# Mutating a minibinder against an Hsp90 ATPase activator-like domain

Target sequence: MDIPELGQLTTTNDGRCRLTFERRSRRSKEKVWRAITEAEHLRGWFAQYLDYDRSQLDFSADGAELVFHPAPGSNEIPVEVGQVISCVPPSLLEYTWGTEVLRWELAEAEDGGCRLTFDNIFDDPSFAPFNAFGWHVGLDRLAAVLGGDDPAGIRLETDTPAAGDLQAQYERSFG

Starting binder, 63 residues: MKEAKKAIENFAKSDSLVAEEYKKVKEEYPGIDEDELVLEVFANFGPGFSRAFKKFYKKLKKQ

Backbone model:
């Protein structure tokens, strides 16, 4: 197994937490790019509590405002805003979501597929295990979307350890 | 992480999207352990739930 599944935690030069995942796909950069940028695909794997019809997730212009609108029925989840930092299709997407940064970097793999590097930058290290657990599951669901599988079938019983085991793994690694 | 689990459970009581997911997971897995239930609900929302949890957790700390 030469593709790391687990996120790695480091510190940025300005002292923030940086959580990095590296994943591989047999799909091309262009297909992976569509899966991480188009609402049609995002609703299958990204944040499941969002209303993808009311959210504003057009990443195509640097500086564009993003709006993360929760689905109806939430009293405690606010509408959040972000901004596109950089968008260089089909290779680089970086944007804010509230105070956190998400950075997606895609490169061609030698086998015609795609190497994906994902960074999540945030301030409070006490939440690093939760961030890592959440993105780990999310990236497994992205892989299902890219493979044409039903991401709802990824309930931590396929290639992902049981939820408690995965959370405990990150708590041991990062704690 | 007992305090974090309690915060997630309390969040589920106060948010109807989370409460509905709690109910759905319990119905799907009737014998599920409560600690696993909390994490399964969290996994179903993915990264967005982590952000929502952080905000709820900070709200609890202010009380």
């Amino acid at each position: 197994m030469d593709i790391p599944e687990l996120g790695q935690l480091t510190t940025t030069n300005d002292g923030r937490c940086r959580l990095t995942f590296e994943r591989r796909s047999r799909r091309s950069k262009e297909k992976v790019w569509r899966a991480i940028t188009e609402a049609e695909h995002l609703r299958g794997w990204f944040a499941q509590y969002l209303d993808y019809d009311r959210s504003q997730l057009d990443f195509s212009a640097d500086g564009a405002e993003l709006v993360f609108h929760p689905a109806p029925g939430s009293n405690e989840i606010p509408v959040e805003v972000g901004q596109v930092i950089s968008c260089v299709p089909p290779s680089l997407l970086e944007y804010t979501w509230g105070t956190e940064v998400l950075r997606w970097e895609l490169a061609e793999a030698e086998d015609g597929g795609c190497r994906l590097t994902f960074d999540n930058i945030f301030d409070d290290p006490s939440f690093a295990p939760f961030n890592a657990f959440g993105w780990h599951v999310g990236l497994d669901r992205l892989a299902a979307v890219l493979g044409g599988d039903d991401p709802a079938g990824i309930r931590l019983e396929t290639d992902t350890p049981a939820a408690g085991d995965l959370q405990a793994q990150y708590e041991r690694s990062f704690g | 992480m007992k305090e974090a689990k309690k915060a997630i459970e309390n969040f589920a009581k106060s948010d109807s999207l989370v409460a509905e997911e709690y109910k759905k997971v319990k119905e799907e897995y009737p014998g599920i352990d409560e600690d696993e239930l909390v994490l399964e609900v969290f996994a179903n929302f993915g990264p967005g739930f982590s952000r929502a949890f952080k905000k709820f957790y900070k709200k609890l700390k202010k009380q």

The target was an Activator of Hsp90 ATPase homologue 1/2-like C-terminal domain-containing protein from Pseudonocardiaceae, or possibly one domain of it. Binder residues 11–17 lay along the target's A71–I77 loop. Binder helices 3 and 4 covered a hydrophobic helical face (target F127, F130, F133 and V137), and binder R51 and K55 paired with target E80.

All structures and binding effects were computed, and none was tested experimentally. Each variant was built on and compared with the best design so far, called the reference. Residues are the binder's unless marked as the target's.

## Variant 1

D15->A + E40->K + F45->Y was predicted to impair binding. The variant could not be placed reliably on the target, so its contacts were unknown. D15 had hydrogen-bonded to target S74 and the E76 backbone, which an alanine side chain cannot do, and this may have contributed.

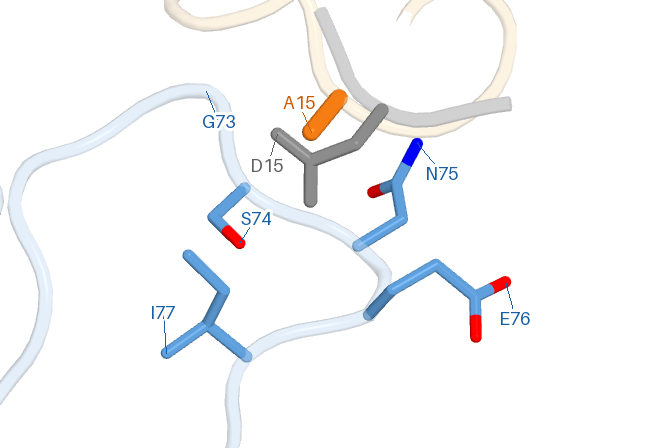
D15->A laid onto the earlier pose beside target S74, N75 and E76, with the old side chain gray, the new one orange and target residues blue. Only one of the repeated predictions is pictured each time, with dashes for its possible hydrogen bonds; the text follows the consensus of the predictions, so the two can differ.

## Variant 2

With S16->P + L39->A + F45->L, the modelled interface improved, and this became the reference. P16 replaced a hydrogen bond to target G73 with packing against G73 and N75. A39 kept target A163 and Q167 and added F133, while L45 extended its backbone pairing from target Q48 to Y49. No mutation could be credited alone.

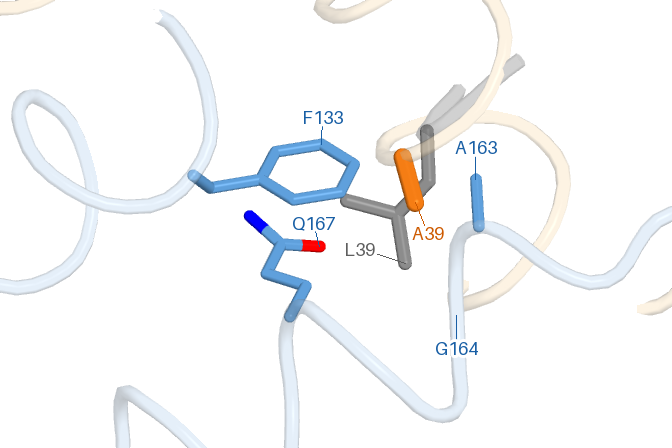
L39->A beside target F133, A163 and Q167.

## Variant 3

A39->L + F56->Y + Y57->M + K58->E was predicted to be harmless, but brought no gain and was not kept. L39 and Y56 met the same target residues as their predecessors, and M57 made no lasting contact. E58 lost the salt bridge to target D124, but K54 took it over, perhaps compensating.

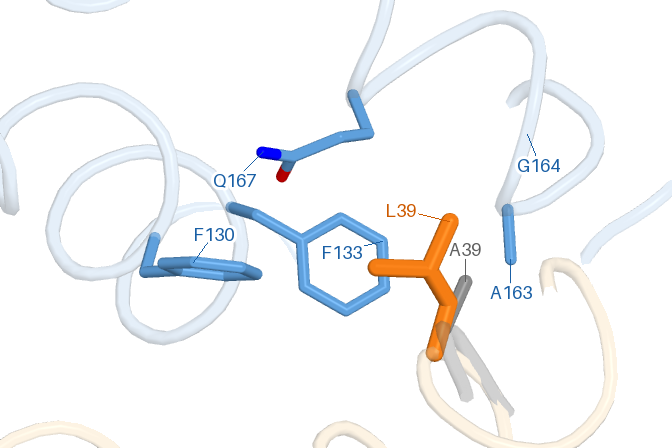
A39->L beside target F133, A163 and Q167.

## Variant 4

G48->E + K54->Y was expected to give a weaker binder. E48 gained hydrogen bonds to the target's Q48–L50 backbone, while Y54 traded a salt bridge with target E100 for hydrogen bonds to D124 and S126. Losing the charge pair, or glycine's flexibility in the loop, may have outweighed these additions.

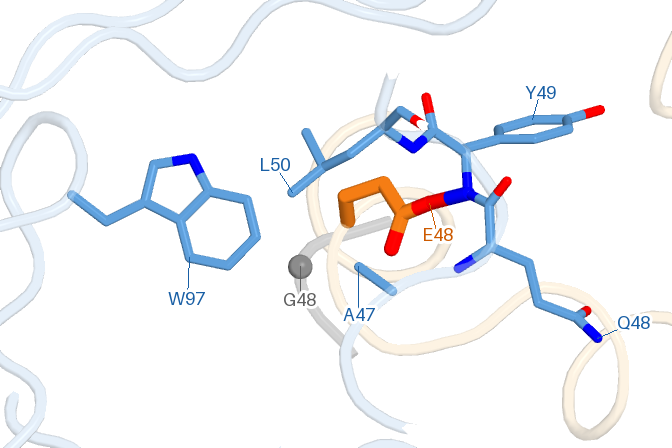
G48->E beside target A47, Y49 and W97.

## Variant 5

E40->Q + A43->S + P47->G left predicted binding about the same, so the reference stayed. Q40 lost hydrogen bonds to the backbone of target A162 and A163, and G47 only grazed target F46 and W135, where proline had nestled. S43 preserved alanine's contacts with target F133 and V137. The contacts did not explain why the losses cost so little.

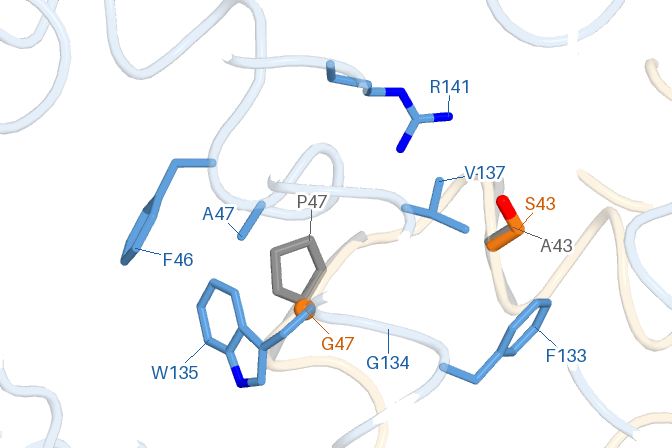
P47->G + A43->S beside target F46, F133, W135 and V137.

## Variant 6

The modelled interface deteriorated with L17->I + E36->L + K55->L. I17 lost target S74, and nearby D15 loosened its hold on the same loop. L36 gave up hydrogen bonds to the backbone of target A163 and G164. A new contact between L55 and target E80 apparently did not compensate.

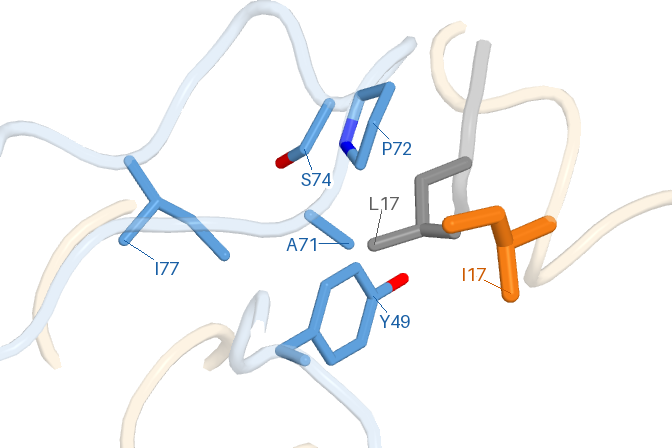
L17->I beside target Y49, A71 and S74.

## Variant 7

N10->D + A52->P was predicted to improve binding greatly, and both mutations were carried forward. Position 10 had no stable target contact before or after. P52 kept alanine's contact with target I77 and added Y49. Its ring may fit this hydrophobic spot while stiffening the start of helix 4, although an indirect effect of D10 remained possible.

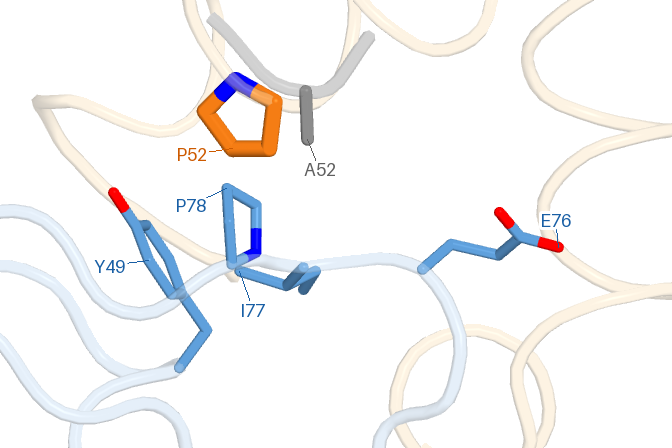
A52->P beside target Y49 and I77.

## Variant 8

L17->F + A39->N + N44->Q + R51->V was predicted to be very harmful. V51 stayed against target W97 but lost arginine's salt bridges to target E80 and E100, a plausible main cost. Polar N39 also left target F133 and A163. The decline came despite F17 reaching target S74 and Q44 hydrogen-bonding to target R155.

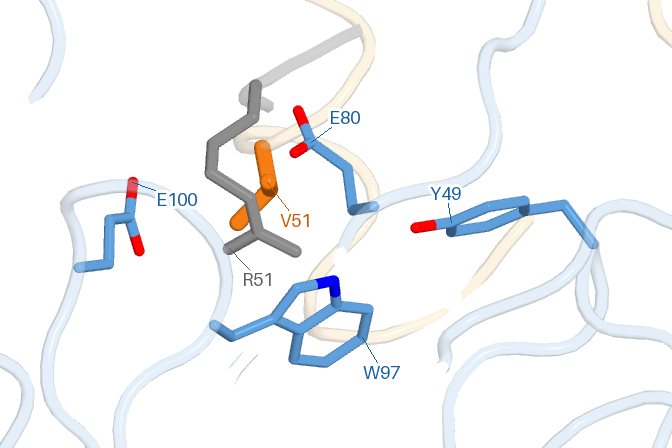
R51->V beside target E80, W97 and E100.

## Variant 9

The variant carrying K13->E + L17->V + E21->A + N44->E was expected to be a stronger binder and became the reference. V17 retained target Y49 and A71 and added S74 and I77, suggesting that a shorter side chain let the loop sit closer. Positions 13 and 21 stayed off the interface, and E44 only brushed target Q48 and R141.

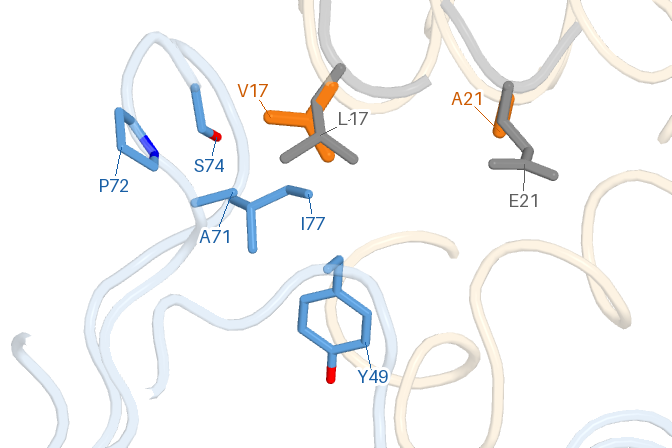
L17->V + E21->A, with target Y49, A71, S74 and I77.

## Variant 10

K23->R + E40->L + Y57->R was predicted to be helpful, and the reference took on all three. Where glutamate had met only target A163, L40 lay along D159, T160, P161 and A163, and Y29 also settled against target T160 and P161. Snugger packing on this loop seemed the likeliest cause, since R23 had no steady partner and R57 merely skimmed target F127 and F130.

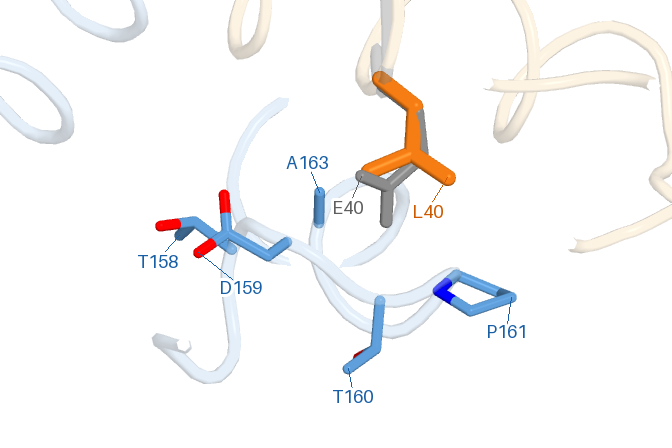
E40->L beside target D159, T160, P161 and A163.

## Variant 11

M1->Y + D15->N + F53->V made the modelled interface deteriorate sharply. Though similar in shape to aspartate, neutral N15 lost the hydrogen bonds to target S74 and the N75–E76 backbone. V53 no longer reached target F127 and F130. Either loss could have outweighed Y1's new contacts with target F130 and Q167.

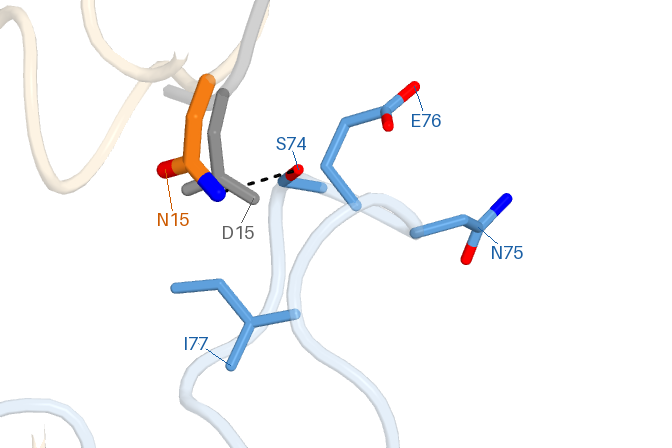
D15->N beside target S74, N75, E76 and I77.

## Variant 12

V18->Y + E36->V + L40->M + A43->Y was expected to yield a much weaker binder. Y43 lost target F133, and M40 kept only target T160 of leucine's partners. V36 shifted from target P161 to T160, and Y18 found no lasting contact. Tyrosine may have been too large for position 43, displacing helix 3.

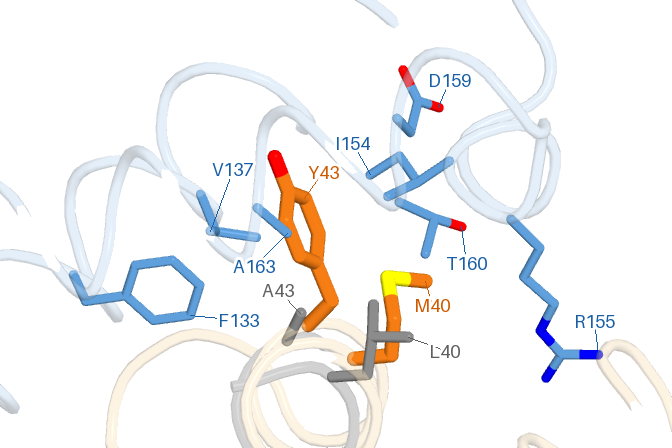
A43->Y + L40->M beside target F133, V137 and T160.

## Variant 13

M1->F + L40->F + K55->R was predicted to impair binding. F40 left the target's D159–P161 stretch for L156, and both Y29 and E36 lost target P161, suggesting that the ring disturbed the fit along this loop. F1 reached target F130 and R55 hydrogen-bonded to the target's E76 backbone, apparently without making up the difference.

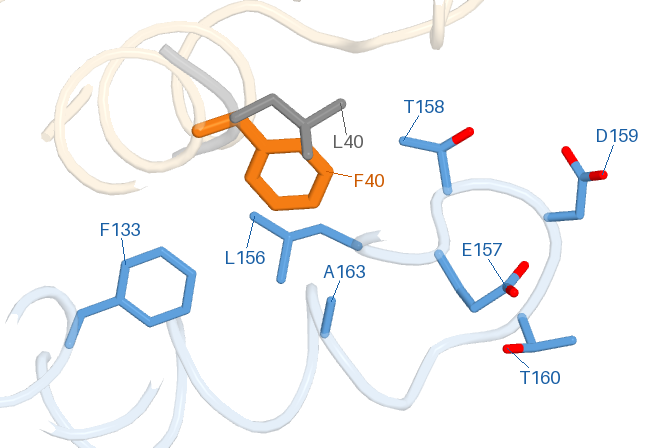
L40->F beside target L156, D159, T160 and A163.

## Variant 14

For E28->R + F42->D + A43->I, predicted binding fell steeply. F42 had rested against target F130 and F133, whereas D42 made only glancing contacts and put a charge beside a hydrophobic surface. I43 kept alanine's partners and R28 reached target L156, but Y29 and L40 lost target P161. Removing the aromatic ring was a likely cause, though it was not tested alone.

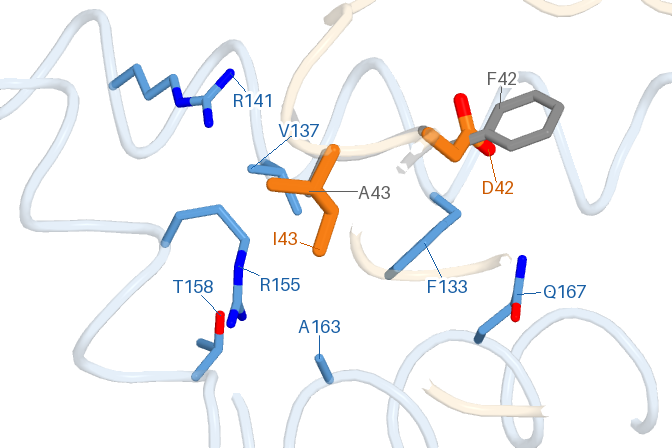
A43->I + F42->D beside target F133, V137, R141 and Q167.

## Variant 15

P16->E + V18->F + Y29->M + K54->Y was predicted to be strongly harmful. M29 lost tyrosine's hold on target D159–P161, and Y54 exchanged the salt bridge with target D124 for a hydrogen bond to S126. E16 stayed by target G73 and F18 had no stable contact, while F11, D15 and V17 all lost target I77. The damage may have been spread across these regions.

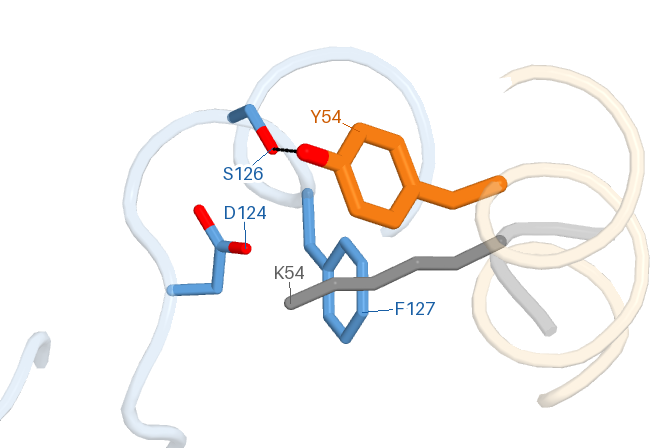
K54->Y beside target D124, S126 and F127.

## Variant 16

With Y29->F + A39->R, the binder was expected to be weaker. Lacking the hydroxyl, F29 kept target P161 but lost the hydrogen bond to the D159 backbone. R39 kept target F133 but swapped A163 for Q167. Either the missing bond or the long, charged side chain could have been responsible.

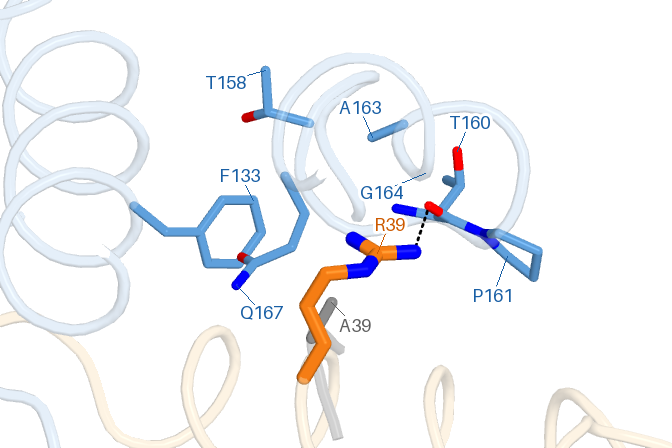
A39->R beside target F133, A163 and Q167.

## The resulting design

Variant 10 was the best overall, with a confidently modelled interface and much better predicted binding than the start. It combined the mutations of variants 2, 7, 9 and 10.

Final sequence: MKEAKKAIEDFAESDPVVAEAYRKVKEEYPGIDEDELVALVFAELGPGFSRPFKKFRKKLKKQ

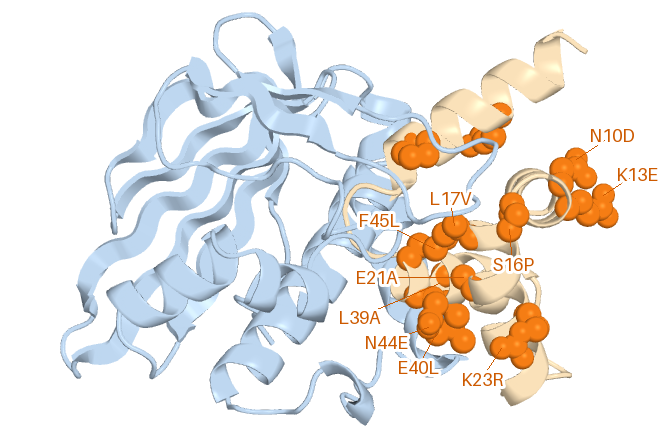
The final complex, with the target pale blue, the binder pale orange and side chains that differ from the start as orange spheres.

## What this target wants from a binder

Mutations always came in groups, so preferences at single positions are inferences. Around target Y49 and the A71–I77 loop, the predictions favored a hydrogen-bonding aspartate at 15, a compact valine at 17 and proline at 52. On the target's hydrophobic helical face, they favored phenylalanines at 42 and 53, a small residue at 43 and a nonpolar one at 39.

Leucine at 40 and tyrosine at 29 best suited the target's D159–P161 loop. Positive charge was favored at R51, facing target E80 and E100, and at K54, facing target D124.

The predictions argued against removing the charges at 15, 51 or 54, dropping the rings at 42 or 53, adding bulk at 40 or 43, or making 39 polar. New contacts elsewhere did not rescue variants with these changes.